Researcher: The target is a RelE/ParE family plasmid stabilization protein from Lactobacillaceae: MTSEKYQIRFKGAAKQDITSLYNYLKQQFGSQVAHQKVNDLQDSISKLSNLSGLGRDASELSEVLTGYHYLHLTKNTVFYQILSNESRVEILRIYSNRMDVLEHLLSDFTDYDHNE

The starting nanobody, numbered sequentially along its chain, is: EVQLVESGGGLVQPGGSLRLSCAASGVLLSIFPVGWFRQAPGKGREFVATHRREDGTVRTNYADSVKGRFTISRDNAGNSVYLQMNSLRAEDTAVYYCLFTDNWNRDDPDEYDYWGQGTQVTVSS

Predicted structure:
Amino acid sequence: MTSEKYQIRFKGAAKQDITSLYNYLKQQFGSQVAHQKVNDLQDSISKLSNLSGLGRDASELSEVLTGYHYLHLTKNTVFYQILSNESRVEILRIYSNRMDVLEHLLSDFTDYDHNE
Amino acid sequence: EVQLVESGGGLVQPGGSLRLSCAASGVLLSIFPVGWFRQAPGKGREFVATHRREDGTVRTNYADSVKGRFTISRDNAGNSVYLQMNSLRAEDTAVYYCLFTDNWNRDDPDEYDYWGQGTQVTVSS
């Protein structure tokens, strides 16, 4: 059984999602709380390096999201992809659980088919 | 839209000190590995220091040539990274670059993808 660690890379949109989350939390609760919450999120996401299948198959939400995964956390949903051949997890988006996550996922990742 | 801006360079005598700063916009530095590289005239880039969070703890790494003299640190409130340089020597003369990577599991400084424009440090009598 493998003990190989997966790399975790953030795509551009996910980096912006984290930045927006931090700025929102800083504005509402101050920088100390904002950093603590973002660090907690980082710790949760970091578990994917050893347990890339920790999240759920996104096809459970909709068949058109086949090939993607999501990690449902207390306040956020992390949308990601597992590239097993490259031992890499790519973090694609980080959504607030207060938004309609499925609607956003369908808009962000099926636009070509959805908008026709 | 990611920008890294270095400052704090200048002319200093051997044995002096400087503190370099790197301010970021368009990215939250606090959750990514960051570091400093330098390039002396006519030479290749040289790793200086890196700073990252691993398993809830801070990990720093330094080139042997600067250990004990240089200290990397962060200011999370200001989205900034610093390099405190003490006991400066002529061989520390270089352009210093701030950098980061969006790969959380990298220990290799050569994998840092995002660079600033640099700040000149000159150590001379």
């Amino acid at each position: 059984m493998t003990s190989e660690k997966y790399q975790i890379r953030f795509k551009g949109a996910a980096k912006q999602d984290i930045t927006s989350l931090y700025n929102y939390l800083k504005q509402q609760f101050g920088s100390q709380v904002a950093h603590q919450k973002v660090n907690d999120l980082q710790d949760s996401i970091s578990k994917l390096s050893n347990l890339s299948g920790l999240g759920r198959d996104a096809s459970e939400l909709s068949e058109v999201l086949t090939g993607y995964h999501y990690l449902h956390l207390t306040k956020n949903t992390v949308f990601y992809q597992i590239l097993s051949n490259e031992s890499r997890v790519e973090i694609l988006r980080i959504y607030s659980n207060r938004m309609d996550v499925l609607e956003h996922l369908l808009s962000d990742f099926t636009d070509y088919d959805h908008n026709e | 839209e990611v920008q890294l801006v270095e400052s704090g360079g200048g002319l200093v005598q051997p044995g002096g000190s400087l503190r370099l700063s790197c301010a970021a916009s368009g990215v939250l530095l606090s959750i990514f590995p960051v570091g400093w590289f330098r390039q002396a005239p006519g030479k290749g880039r040289e790793f200086v220091a890196t700073h990252r969070r691993e398993d809830g703890t801070v990990r720093t790494n330094y080139a042997d040539s600067v250990k004990g003299r240089f200290t990397i640190s962060r200011d999370n409130a200001g989205n900034s990274v610093y390099l405190q340089m003490n006991s400066l020597r002529a061989e520390d003369t270089a352009v210093y670059y701030c950098l980061f990577t969006d790969n959380w599991n990298r220990d290799d400084p050569d994998e840092y993808d995002y660079w600033g424009q640099g700040t000149q440090v000159t150590v001379s009598s």

Where do they meet?

Modeller: The binder's CDR3 runs along the target's Gln7 to Phe10 strand, while CDR1, CDR2 and framework residue Asn76 meet helical residues between target Lys15 and Asp43. All structures and binding changes here are computed, not measured.

Researcher: Does L28K with Y114R leave the target bound more firmly than the starting design does?

Modeller: No, much less firmly, by prediction. The binder's Leu28 in CDR1 rests against target Tyr22, and its Tyr114 in CDR3 grazes target Lys15. The variant has no reliable pose. Losing a hydrophobic contact or putting positive charge near Lys15 could each hurt, and their effects can't be separated.

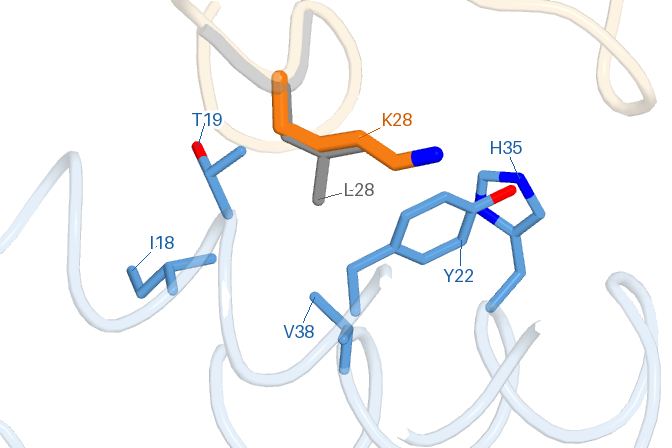
L28K overlaid on the earlier pose near target Thr19, Tyr22 and Val38, with the old side chain gray, the new one orange and target residues blue. The close-ups each come from a single predicted structure, whose polar contacts are dashed; the discussion ignores those that don't recur across predictions.

Researcher: How does I31Q with Y114I compare with the running best?

Modeller: It probably underperforms. The binder's Ile31 in CDR1 lies against target Ile18 and Gln42, and the variant's placement is uncertain. Polar glutamine may suit that patch poorly, though Tyr114 changes too.

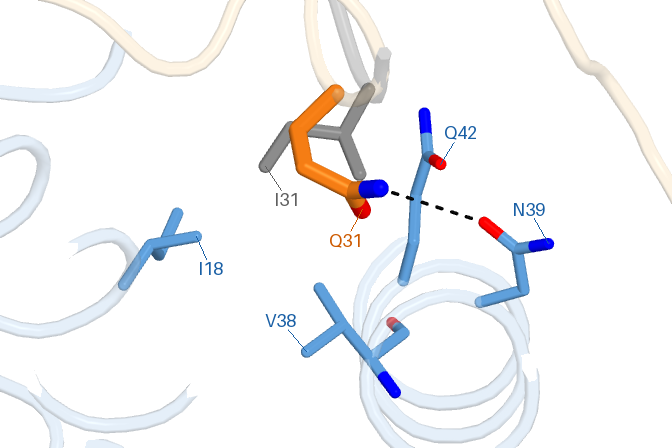
I31Q with target Ile18, Val38, Asn39 and Gln42.

Researcher: Weaker or stronger: the binder with N103I?

Modeller: Stronger, in the prediction, so it becomes the running best. In CDR3, Asn103 leans on target Arg9, whereas isoleucine reaches Gln7 too, plausibly covering the nonpolar stems of both side chains. Binder Asn105 gains a hydrogen bond to the backbone of target Ile8, although binder Asp113 loses its salt bridge with Arg9.

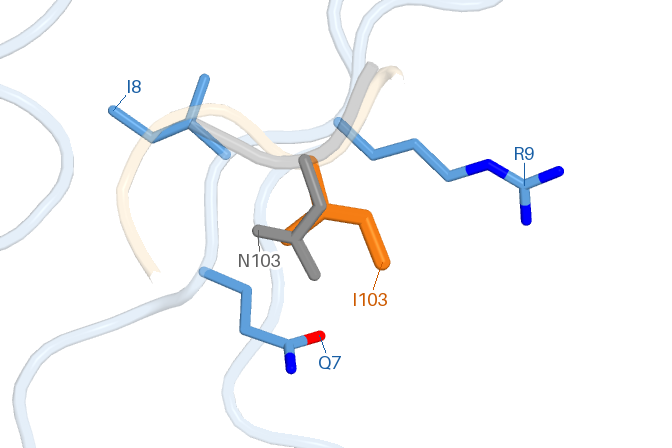
N103I with target Gln7, Ile8 and Arg9.

Researcher: Does the variant with I31Q and E111H retain less affinity than the running best?

Modeller: Yes, it is predicted to retain far less. Binder Ile31 now touches target Phe10, Ile18 and Gln42, while Glu111 in CDR3 has no lasting contact. No dependable pose emerges. Another decline involving Gln31 suggests that position needs a hydrophobic side chain, but neither variant isolates it.

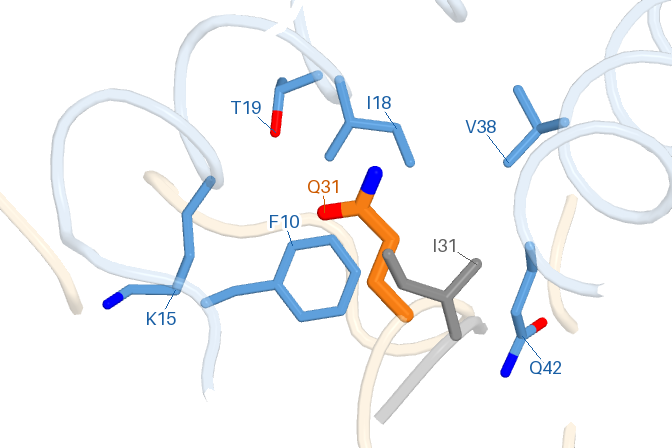
I31Q overlaid on the earlier pose near target Phe10, Ile18 and Gln42.

Researcher: Is D55G an upgrade for binding?

Modeller: No, it's a predicted sideways move, and Asp55 stays. This CDR2 aspartate has no consistent contact, and glycine only brushes target Asp43. Binder Arg106 loses contact with target Gln7, at no apparent net cost.

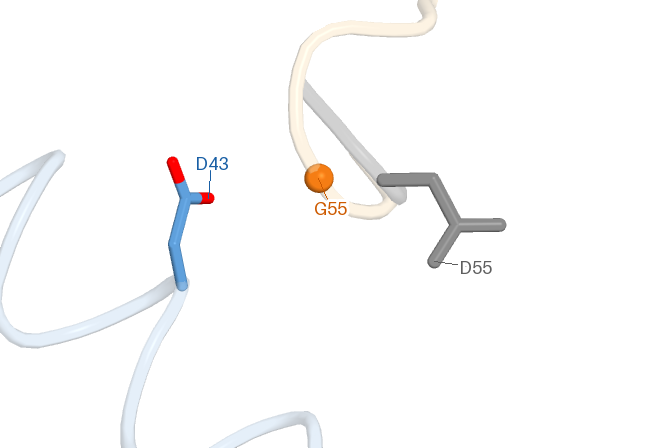
D55G with target Asp43.

Researcher: What would you anticipate from F32S?

Modeller: A large predicted decline. The binder's Phe32 in CDR1 sits against target Phe10 and Lys15, and with serine the complex can't be placed reliably. A small polar group presumably can't replace a ring that covers an aromatic neighbour and a lysine's carbon chain.

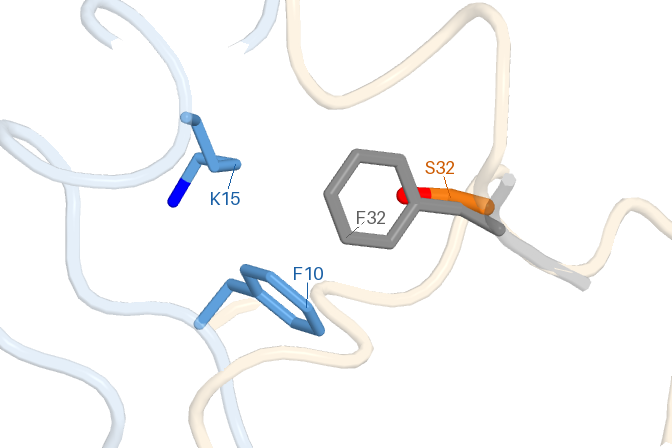
F32S overlaid on the earlier pose near target Phe10 and Lys15.

Researcher: I'm curious whether V27P with E111D holds the target more firmly.

Modeller: No, less firmly, as modelled. Binder Val27 in CDR1 only skims target Lys15 and Thr19, and Glu111 makes no regular contact, yet the variant's pose is uncertain. The contacts don't explain this. Proline might distort CDR1, but the shorter acid could also matter.

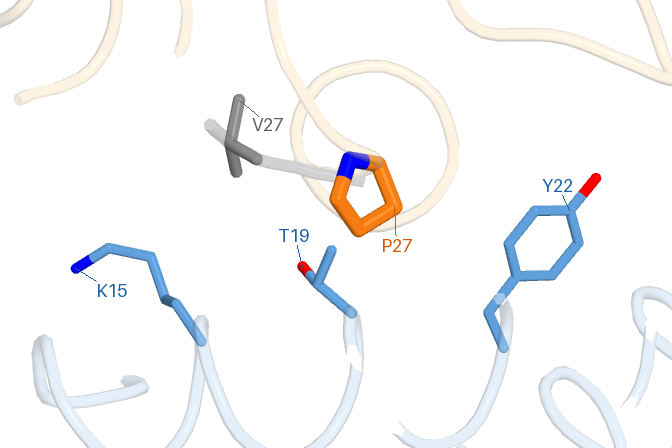
V27P overlaid on the earlier pose near target Lys15, Thr19 and Tyr22.

Researcher: How does R53F measure up against the running best?

Modeller: It probably underperforms by a wide margin. The binder's Arg53 in CDR2 lies against target Asn39, hydrogen-bonds to Gln42 and forms a salt bridge with Asp43. Phenylalanine gives no trustworthy pose, likely because it offers this polar helix face neither charge nor a side-chain hydrogen bond donor.

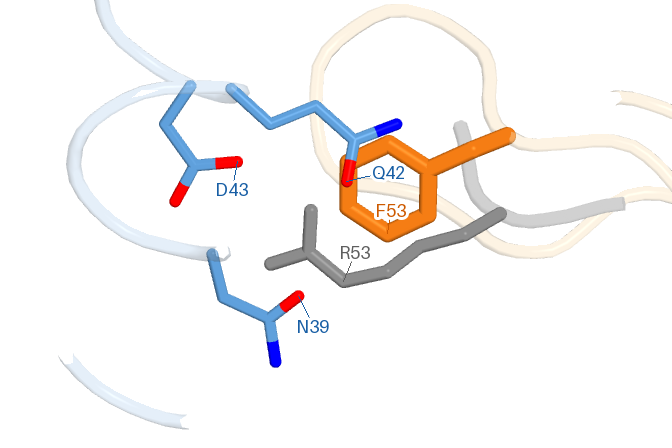
R53F with target Asn39, Gln42 and Asp43.

Researcher: Weaker or stronger with V58I and R106S together?

Modeller: Predicted stronger, and both carry forward. Neither valine nor isoleucine at CDR2 position 58 steadily contacts the target. In CDR3, Arg106 rests on target Gln7, and serine gives that up. Binder Ile31 also loses contact with target Gln42, and binder Trp104 with target Ser46. These losses don't explain the gain, and neither swap can take the credit alone.

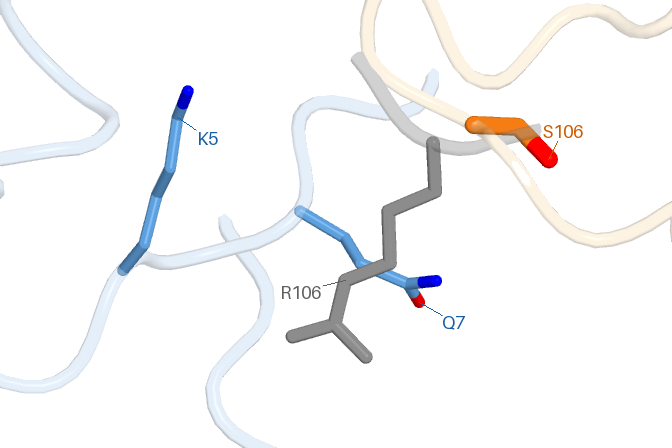
R106S with target Lys5 and Gln7.

Researcher: Does the W104I variant retain less affinity than the running best?

Modeller: No, it is expected to hold far more, and it becomes the running best. Trp104 in CDR3 makes a backbone-to-backbone hydrogen bond with target Ile8 and presses against Phe10, Gln42 and Ile45. Isoleucine keeps that bond and nestles against Ile8 and Phe10, while binder Ile31 regains contact with target Phe10 and Gln42. A compact hydrophobic side chain may fit the strand better and leave room for CDR1.

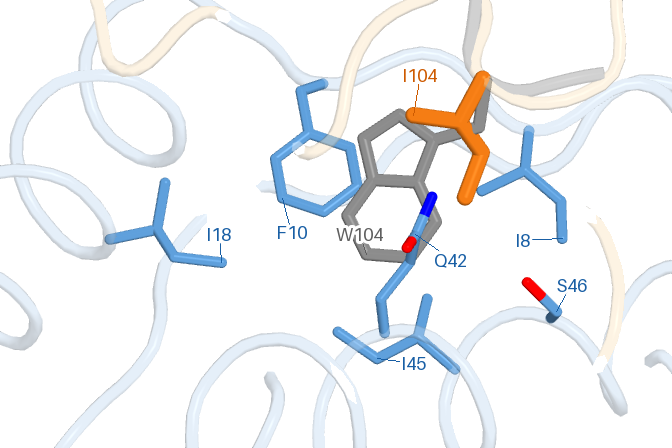
W104I with target Ile8, Phe10, Gln42 and Ile45.

Researcher: Is Y114E an upgrade over the running best?

Modeller: No, it's computed to be a sideways move, so tyrosine stays. Binder Tyr114 now hydrogen-bonds to target Lys15, whereas glutamate only grazes it, forming no salt bridge despite the opposite charge. That hydrogen bond seems dispensable, which hints that the earlier declines involving position 114 owe something to the accompanying swaps.

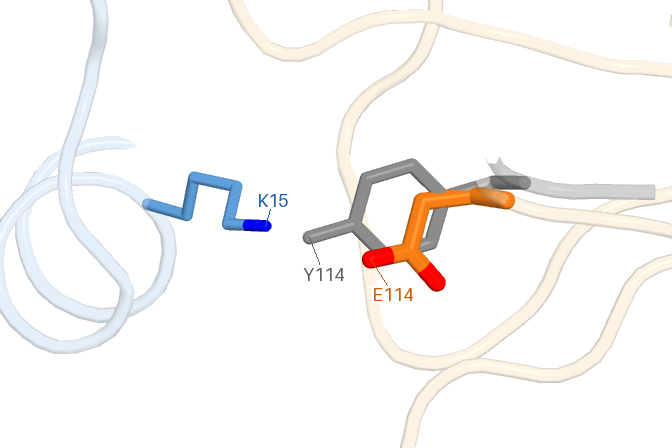
Y114E with target Lys15.

Researcher: If G56N went into the binder, what would you expect?

Modeller: Essentially no predicted change, and it isn't kept. Glycine and asparagine at this CDR2 position both make only glancing contact with target Asp43, so the added amide apparently finds little to do.

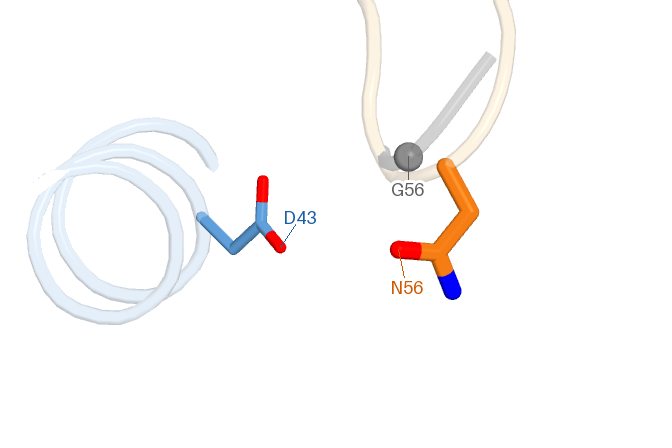
G56N with target Asp43.

Researcher: Does S30T leave the target bound more firmly?

Modeller: No, about as firmly in the prediction, so Ser30 remains. This CDR1 serine brushes target His35, and threonine brushes Asn39 too. Binder Leu28 gains contact with target Thr19, while binder Arg53 loses its hydrogen bond to Gln42, and these shifts may offset each other.

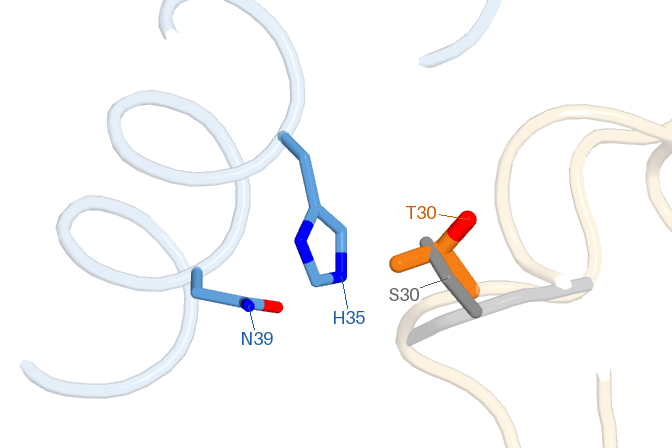
S30T with target His35 and Asn39.

Researcher: How do you rate I104K against the running best?

Modeller: It probably underperforms badly. Lysine keeps isoleucine's backbone bond to target Ile8 and its contacts with Ile8 and Phe10, adding contact with Gln42 and a hydrogen bond to Ser46. Extra contacts can mislead: partly burying a charge without an acidic partner likely costs more than they return. Both lysine and tryptophan reach farther than isoleucine and fare worse.

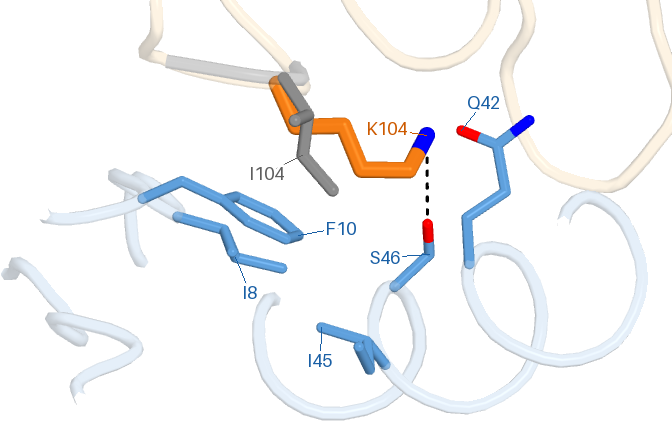
I104K with target Ile8, Phe10, Gln42 and Ser46.

Researcher: Weaker or stronger with F32I?

Modeller: Weaker, by prediction. Binder Phe32 covers target Phe10 and Lys15, but isoleucine holds on to neither. The binder also loses the Asp102 salt bridge to target Arg9, and the hydrogen bonds from Arg53 to Gln42 and from Tyr114 to Lys15. With serine also declining, the ring's reach and flat shape seem to matter beyond hydrophobicity.

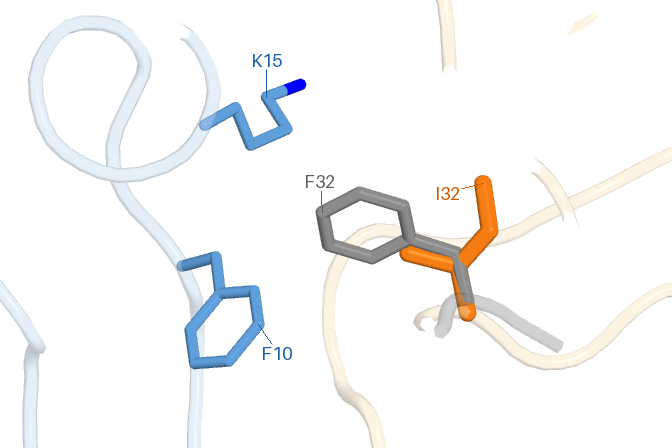
F32I with target Phe10 and Lys15.

Researcher: Which design comes out best overall?

Modeller: The one carrying V58I, N103I, W104I and R106S, with a confidently modelled interface and far better predicted binding than the start: EVQLVESGGGLVQPGGSLRLSCAASGVLLSIFPVGWFRQAPGKGREFVATHRREDGTIRTNYADSVKGRFTISRDNAGNSVYLQMNSLRAEDTAVYYCLFTDIINSDDPDEYDYWGQGTQVTVSS

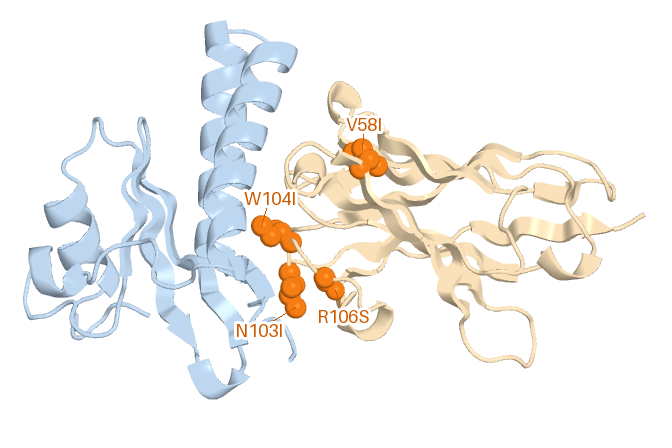
The final complex, with the target pale blue, the binder pale orange and side chains that differ from the start as orange spheres.

Researcher: What does this target want from a binder?

Modeller: The predictions favor a CDR3 that pairs with the target's strand, through backbone hydrogen bonds from binder Asp102 to Phe10 and Ile104 to Ile8, supported by Asn105. They favor compact hydrophobic side chains at 103 and 104, an aromatic ring at 32 against target Phe10 and Lys15, and arginine at 53 facing target Gln42 and Asp43. Binder Asp102 also forms salt bridges with target Arg9 and Lys15, though no swap tests it. Hydrophobic residues at 28 and 31 look worth keeping, on evidence from paired swaps only.

Binder positions 30, 55, 56 and 114 tolerate the single swaps tried. The predictions argue against lysine or tryptophan at 104, a smaller side chain in place of the ring at 32, and a nonpolar ring in place of the charge at 53.